Interviewer: The target is hemerythrin from Flexistipes: MKSTEQLKNEHEGIKIMLEVLESIAEQVEKGRVSRLEDNDIRNTVTFFREFADKCHHTKEERELFPTLEKAGIQKEGGPIGVMLDEHEMGRNHIRAMLESLDDLAESEIAAEKFVDNAYAYVELLRQHIEKENDILFRMADLSLGSDMDNKLFQRFEEIEVKEMGEGTHEKYHKMIDEYRKKFLR

The starting binder is: MSLLEAFLRAAAEIFQEYRNARRAARARLKELFASTGMSRGERRELRREVTRELFQALLEEILEAFRRAR

Here is the predicted structure of the unmutated complex.
């Protein structure tokens, strides 16, 4: 379906940025904060807050998941509930990382908080993406028809404009390409 | 009951078992990390391994449920 393929395509960019975040966390853990540009760390965490959470997960939470519930996919005690819990855990990790940034170079407590939450977020989101790609989106493809797919795809576009503004996908695509080259050899 | 309805019911049960197993595994890892001198790197590696095993079990059960629904 167009809707689930769009979300899978976004997952590819998110996976690249998870590698970037992991690389940054390794350098902070090794006491190498001085080798990192301050804006790169903040921009990386901001990518996850704005693109992964405010855009990607909003499309899932406001449109995809309610549609799947109506199609008979369980929320409470089932797959949708698992995904929603993981979204909230991810938000908590993003928040903790953001809170640590101002003191990162000067405080071991801040550096530990960043590193612990960065690794936890990477682990959470990698598995979360696999569950969506290999399980939930396949359930969606089996449960939804082409008319509903078209409707979801259109609503995803509306969410992108409303929550992030026009041109935001291109902005983050360029950032992903830049940071891939900078952090991932 | 339709094959789709049977699959969706099975999937809900499989996900509930996965959720319970994950909760139990996280609790066990927390106790292990508190009682041993594992490094941060060792803790991460073990957590990744356990997480991978939980996902593989979930995926295997779901894929089998997919096959039965065909």
């Amino acid at each position: 379906m167009k809707s689930t393929e769009q979300l899978k395509n976004e997952h590819e960019g998110i996976k690249i940025m998870l590698e970037v975040l992991e690389s940054i966390a390794e350098q902070v853990e090794k006491g190498r904060v001085s080798r990192l540009e301050d804006n790169d760390i903040r921009n990386t965490v901001t990518f996850f807050r704005e693109f992964a959470d405010k855009c990607h997960h909003t499309k899932e939470e406001r449109e995809l998941f309610p549609t799947l519930e109506k199609a008979g996919i369980q929320k409470e005690g089932g797959p949708i509930g698992v995904m929603l819990d993981e979204h909230e855990m991810g938000r908590n990790h993003i928040r903790a990382m953001l809170e640590s940034l101002d003191d990162l170079a000067e405080s071991e407590i801040a550096a530990e908080k960043f590193v612990d939450n960065a690794y936890a977020y990477v682990e959470l989101l990698r598995q979360h993406i696999e569950k969506e790609n290999d399980i939930l989106f396949r359930m969606a493809d089996l449960s939804l028809g082409s008319d509903m797919d078209n409707k979801l795809f259109q609503r995803f576009e509306e969410i992108e404009v409303k929550e992030m503004g026009e041109g935001t996908h291109e902005k983050y695509h360029k950032m992903i390409d830049e940071y891939r080259k900078k952090f991932l050899r | 009951m339709s094959l789709l309805e049977a699959f969706l019911r099975a999937a809900a049960e499989i996900f509930q078992e996965y959720r319970n197993a994950r909760r139990a595994a996280r609790a066990r890892l927390k106790e292990l990390f508190a009682s041993t001198g594992m490094s941060r790197g060792e803790r991460r590696e073990l957590r990744r391994e356990v997480t991978r095993e939980l996902f593989q079990a979930l995926l295997e059960e779901i894929l089998e449920a997919f096959r039965r629904a065909r």

Designer: Every structure and outcome here is computed, and none has been measured.

Interviewer: What happens with Y18L and L59K?

Designer: The predicted effect is strongly negative, and the variant cannot be placed reliably. In the parent sequence, Tyr18 hydrogen-bonds to the target's Lys131 and Leu59 rests against its Ile135. Leucine cannot make that bond, and lysine brings charge to a nonpolar contact, so either could be responsible.

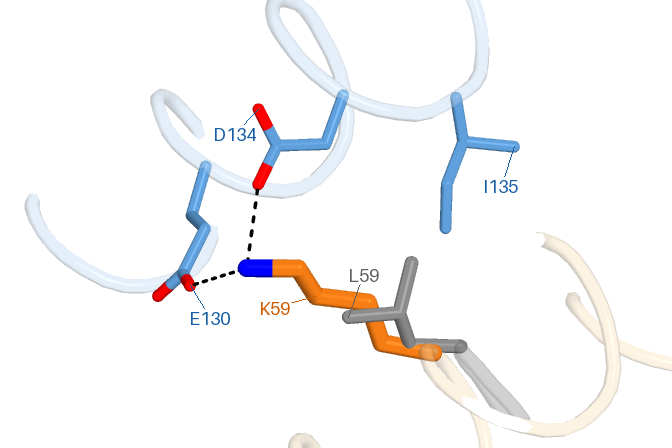
L59K near target Glu130, Asp134 and Ile135, with the old side chain gray, the new one orange and target residues blue. The close-ups each come from a single predicted structure, whose polar contacts are dashed; the text counts only contacts that most of the models share.

Interviewer: And F15W with L58H?

Designer: A large negative effect is predicted, with no dependable binding arrangement. Phe15 sits against the target's Gly78, Pro79, Val82 and Ile135, and Leu58 against its Lys131 and Ile135. Tryptophan may crowd this patch, while histidine may be too polar.

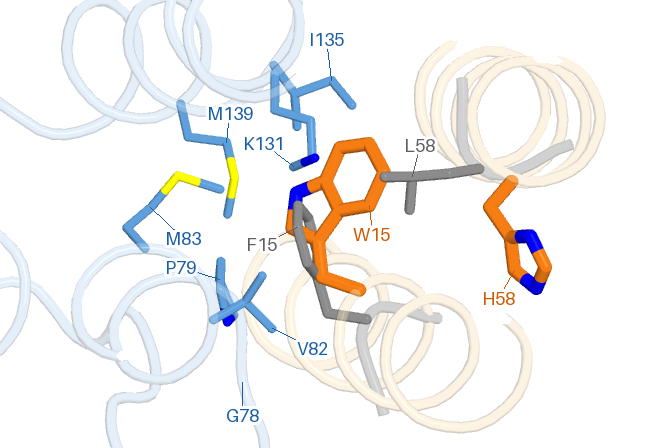
F15W and L58H, overlaid on the parent's pose, near target Pro79, Val82, Lys131 and Ile135.

Interviewer: What about L8K and Y18E?

Designer: The prediction is sharply negative, and the binder's position becomes uncertain. Leu8 touched Gly72 in a target loop. Both mutations introduce charge, and although glutamate could in principle pair with the target's Lys131, it lacks tyrosine's broad ring.

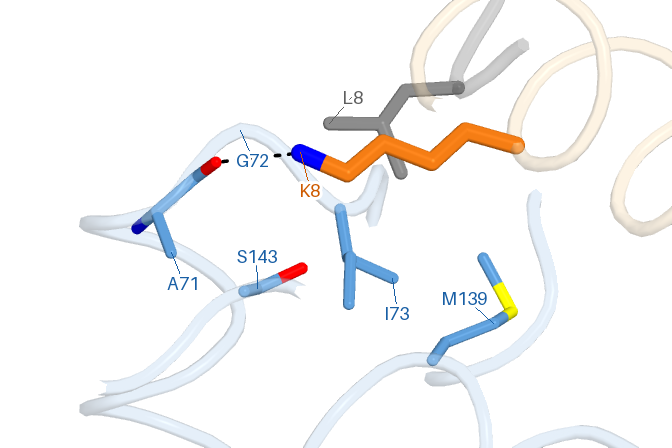
L8K near target Gly72, Ile73 and Met139.

Interviewer: How do F15M and R22I fare?

Designer: Their predicted effect is very negative, leaving no trustworthy complex. Methionine replaces a rigid ring with a flexible chain. Isoleucine removes Arg22's like-charge proximity to the target's Lys131, but also its salt bridge to Glu86.

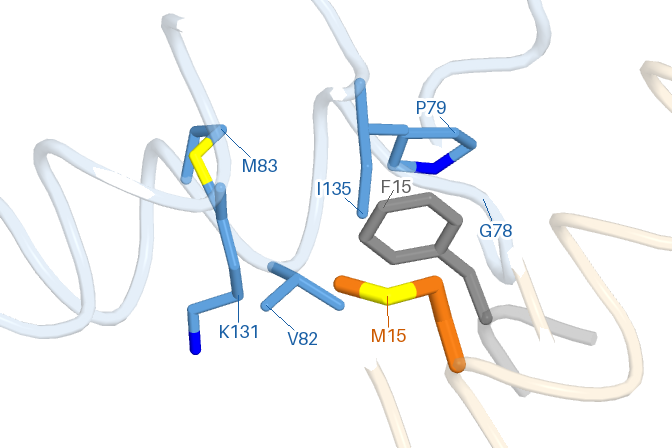
F15M near target Gly78, Pro79, Val82 and Ile135.

Interviewer: And F15K plus R44N?

Designer: Strongly negative, with the predicted docking unresolved. Lysine puts a charge where Phe15 met nonpolar surface. Arg44, on the binder's second helix, paired with the target's Glu29 and lay against Tyr119, and short, neutral asparagine is unlikely to do both.

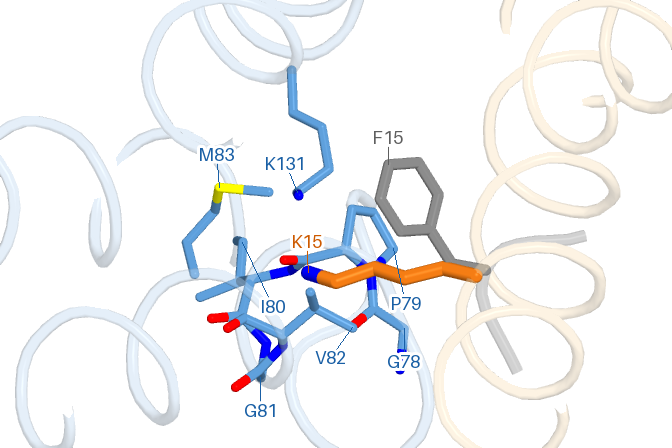
F15K, overlaid on the parent's pose, near target Gly78, Pro79 and Val82.

Interviewer: What does F15Y with F55V do?

Designer: It has a large negative predicted effect. Tyr15 keeps phenylalanine's partners. Val55 still meets the target's Gln127 and Lys131 but loses Glu130, which binder Leu59 picks up, and binder Phe66 leaves target Arg138. The added hydroxyl or the smaller valine may be costly, but these modest shifts don't explain the size of the drop.

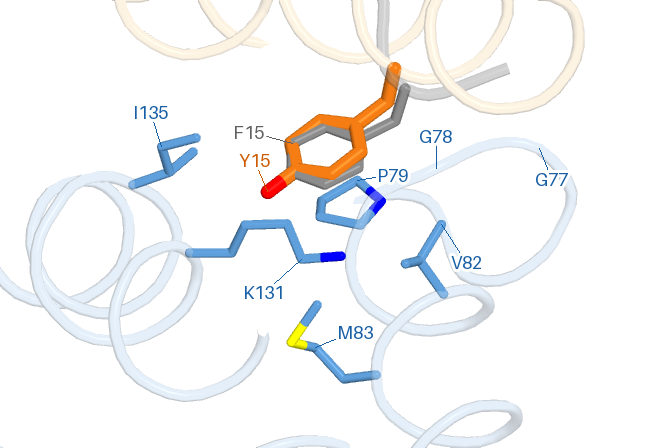
F15Y near target Gly78, Pro79, Val82 and Ile135.

Interviewer: What about T51S and L59M?

Designer: The predicted effect is positive, and this becomes the parent sequence. Thr51 simply touched the target's Gln127, whereas Ser51 hydrogen-bonds to it. Met59 keeps leucine's contact with Ile135, and binder Arg19 gains a salt bridge to target Asp85. The new polar links may help, though neither mutation can be credited alone.

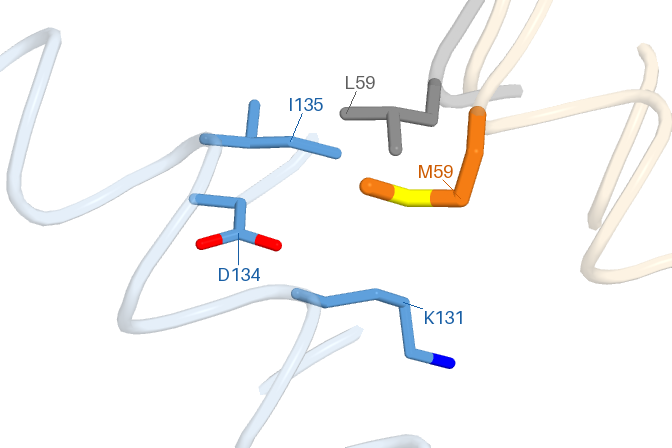
L59M near target Lys131, Asp134 and Ile135.

Interviewer: Next, A11W and R44W?

Designer: Together they are predicted to be strongly negative. Trp11 leans on the target's Met139, which alanine only grazed. Trp44 meets Tyr119 and Ala120 but gives up the Glu29 salt bridge, and binder Arg48 loses its bridge to Glu123. Added bulk may be poor compensation for charge pairing on this acidic face.

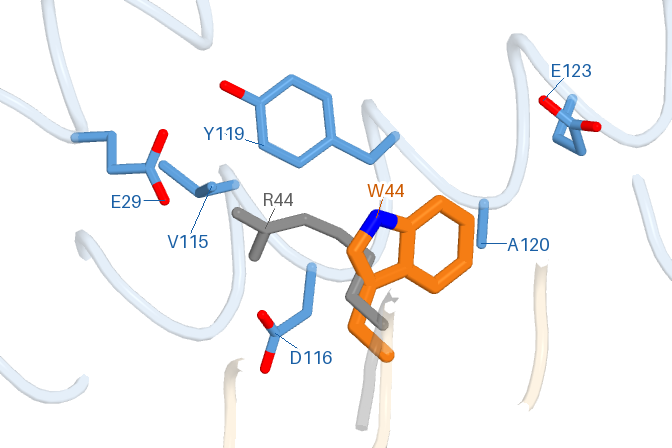
R44W near target Glu29, Asp116, Tyr119 and Ala120.

Interviewer: And F15H with F55Y?

Designer: The predicted effect is heavily negative, with no reliable placement. Both rings become more polar, one facing the target's Pro79 and Val82, the other its Gln127, Glu130 and Lys131. Every Phe15 replacement has accompanied a large drop, suggesting that phenylalanine suits this patch, though each came with another mutation.

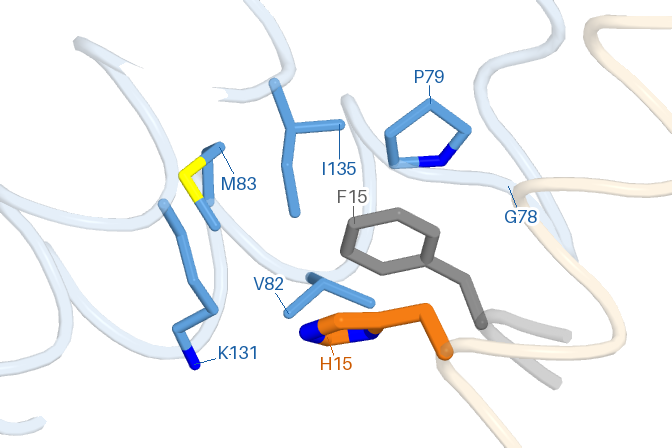
F15H near target Pro79, Val82 and Ile135.

Interviewer: How about Q16E and L58F?

Designer: The prediction is neutral, so the parent sequence stays. Glu16 touches the target's Gly77 as glutamine did, and Phe58 retains leucine's contact with Lys131. Binder Tyr18 loses its hydrogen bond to Lys131 but now rests against it, so that bond may be dispensable.

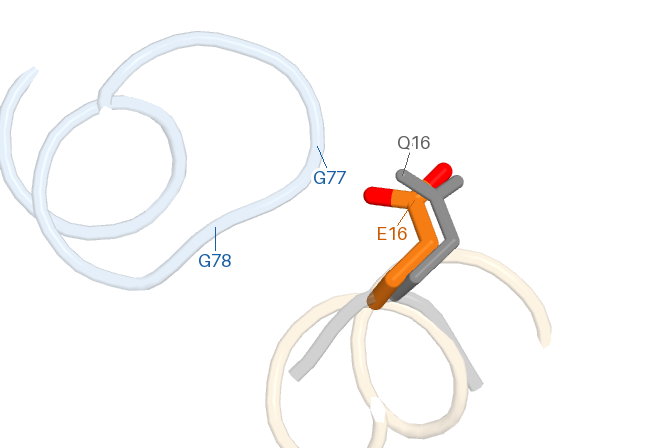
Q16E near target Gly77 and Gly78.

Interviewer: What follows from R48Y and I62P?

Designer: A large negative effect, and the modelled complex is unreliable. Tyrosine cannot reproduce Arg48's salt bridge to the target's Glu123. Proline, replacing an isoleucine that touched target Ile135, probably disrupts the binder's second helix.

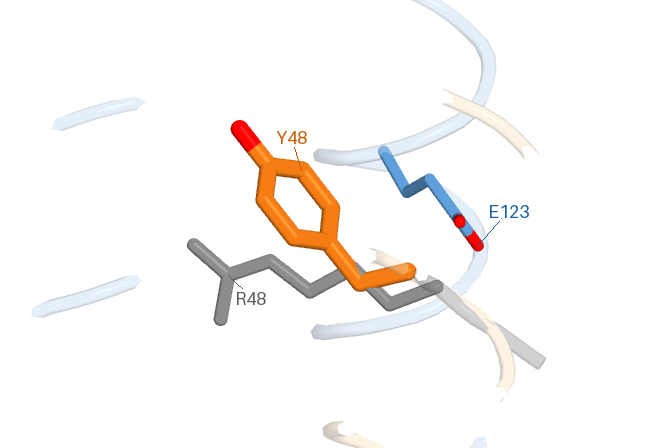
R48Y near target Glu123.

Interviewer: And A11I with E31A?

Designer: This pair has a positive predicted effect and is carried forward as the parent sequence. Ile11 reaches the target's Pro79 and Met139, plausibly filling nonpolar space that alanine left open. Position 31 has no lasting target contact before or after, so Ile11 is the likelier cause, although alanine could favor the helix.

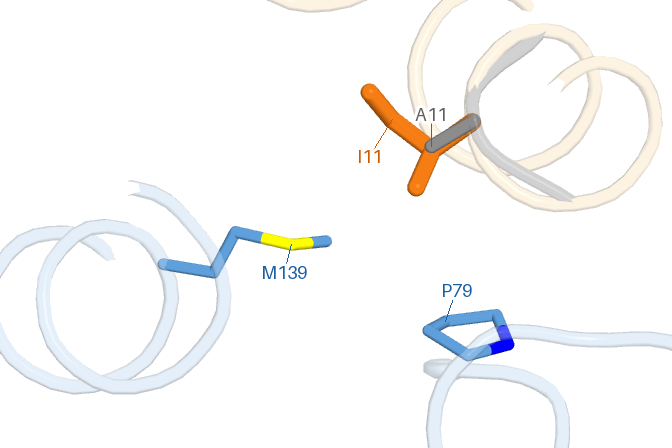
A11I near target Pro79 and Met139.

Interviewer: What about L8Y and F55L?

Designer: The predicted effect is negligible, and neither is kept. Tyr8 retains the target's Gly72, adds Ile73 and Met139, and hydrogen-bonds to Ser143. Leu55 holds Gln127 and Lys131 but cedes Glu130 to binder Met59. Gains and losses might cancel, or both might be small.

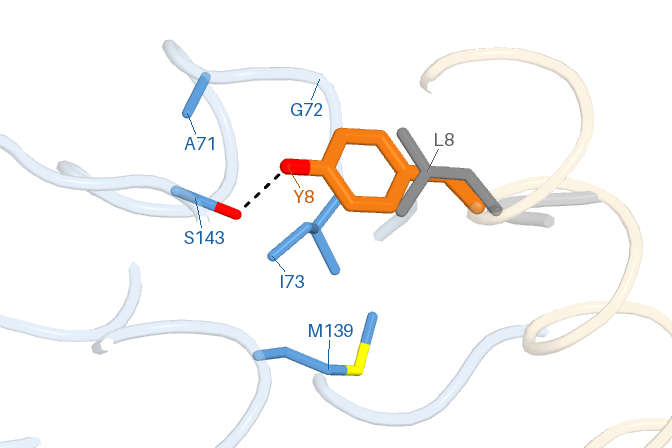
L8Y near target Gly72, Ile73, Met139 and Ser143.

Interviewer: How do R9L and I62A fare?

Designer: They come out neutral in the prediction and are left behind. Position 9 stays clear of the target. Ala62 still touches target Ile135, while binder Met59 extends to Lys131 and Asp134, perhaps making up for the lost bulk.

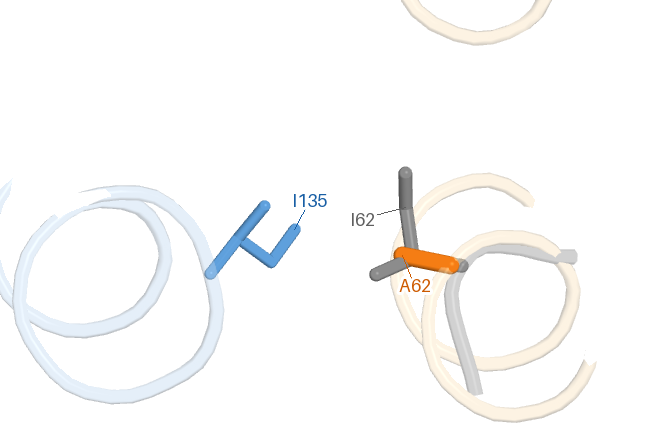
I62A near target Ile135.

Interviewer: And L8Y with L63Q?

Designer: Essentially no change is predicted, so the parent sequence stands. Tyr8 makes the same added contacts, and Gln63 hydrogen-bonds to the target's Arg138, which leucine hardly reached. Such bonds may gain little because they replace bonds to water.

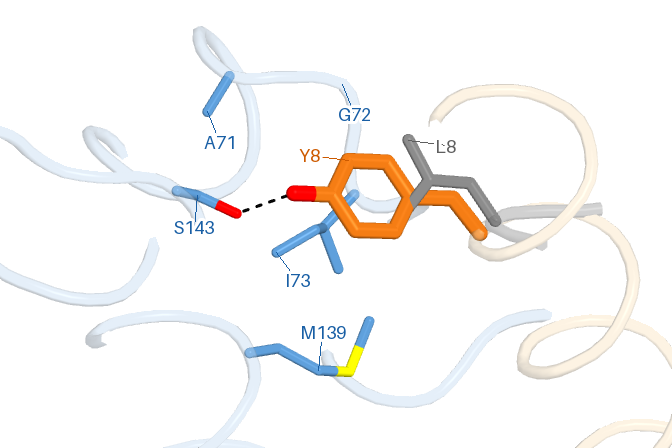
L8Y beside target Gly72, Ile73, Met139 and Ser143.

Interviewer: What about K30Q and E49A?

Designer: The predicted effect is neutral, and they are not adopted. Neither position engages the target consistently, before or after. Binder Arg44 loses a salt bridge to target Asp116 without evident cost.

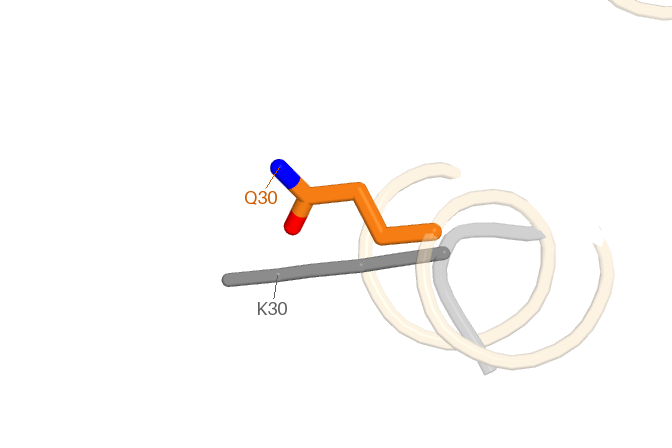
K30Q, with no target residue close enough to draw.

Interviewer: Which design is best overall?

Designer: The one carrying A11I, E31A, T51S and L59M, predicted to be far better than the start, with a confidently modelled interface: MSLLEAFLRAIAEIFQEYRNARRAARARLKALFASTGMSRGERRELRREVSRELFQALMEEILEAFRRAR

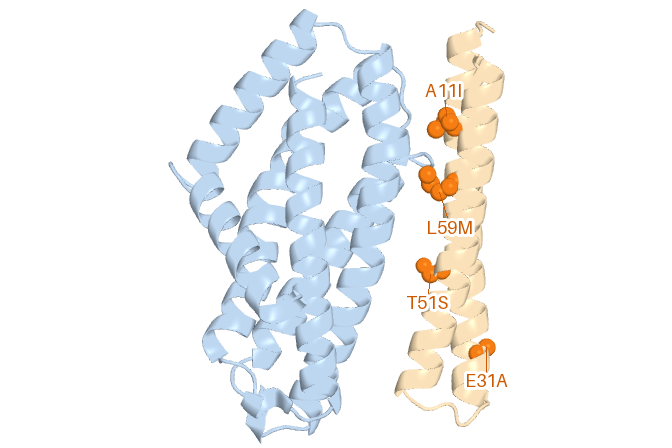
The final complex, with the target pale blue, the binder pale orange and changed side chains as orange spheres.

Interviewer: What does this target want from a binder?

Designer: Because the mutations came in pairs, individual roles are inferred. The predictions favor nonpolar cover for the target's Pro79, Val82, Ile135 and Met139, supplied by binder Ile11, Phe15 and Met59. Beside that, they favor binder Tyr18 and sizeable hydrophobic residues at 55 and 58 along target Lys131, with Ser51 bonding to Gln127.

The acidic surroundings appear to suit arginines: binder Arg22 for target Glu86, Arg40 and Arg44 for Asp116 and Glu29, and Arg48 and Arg52 near Glu123. Binder positions 8, 16 and 62 allow some variation, but extra peripheral hydrogen bonds bring no clear predicted gain. The predictions argue against replacing Phe15, putting charge into nonpolar contacts, giving up Arg44, or placing proline within a helix.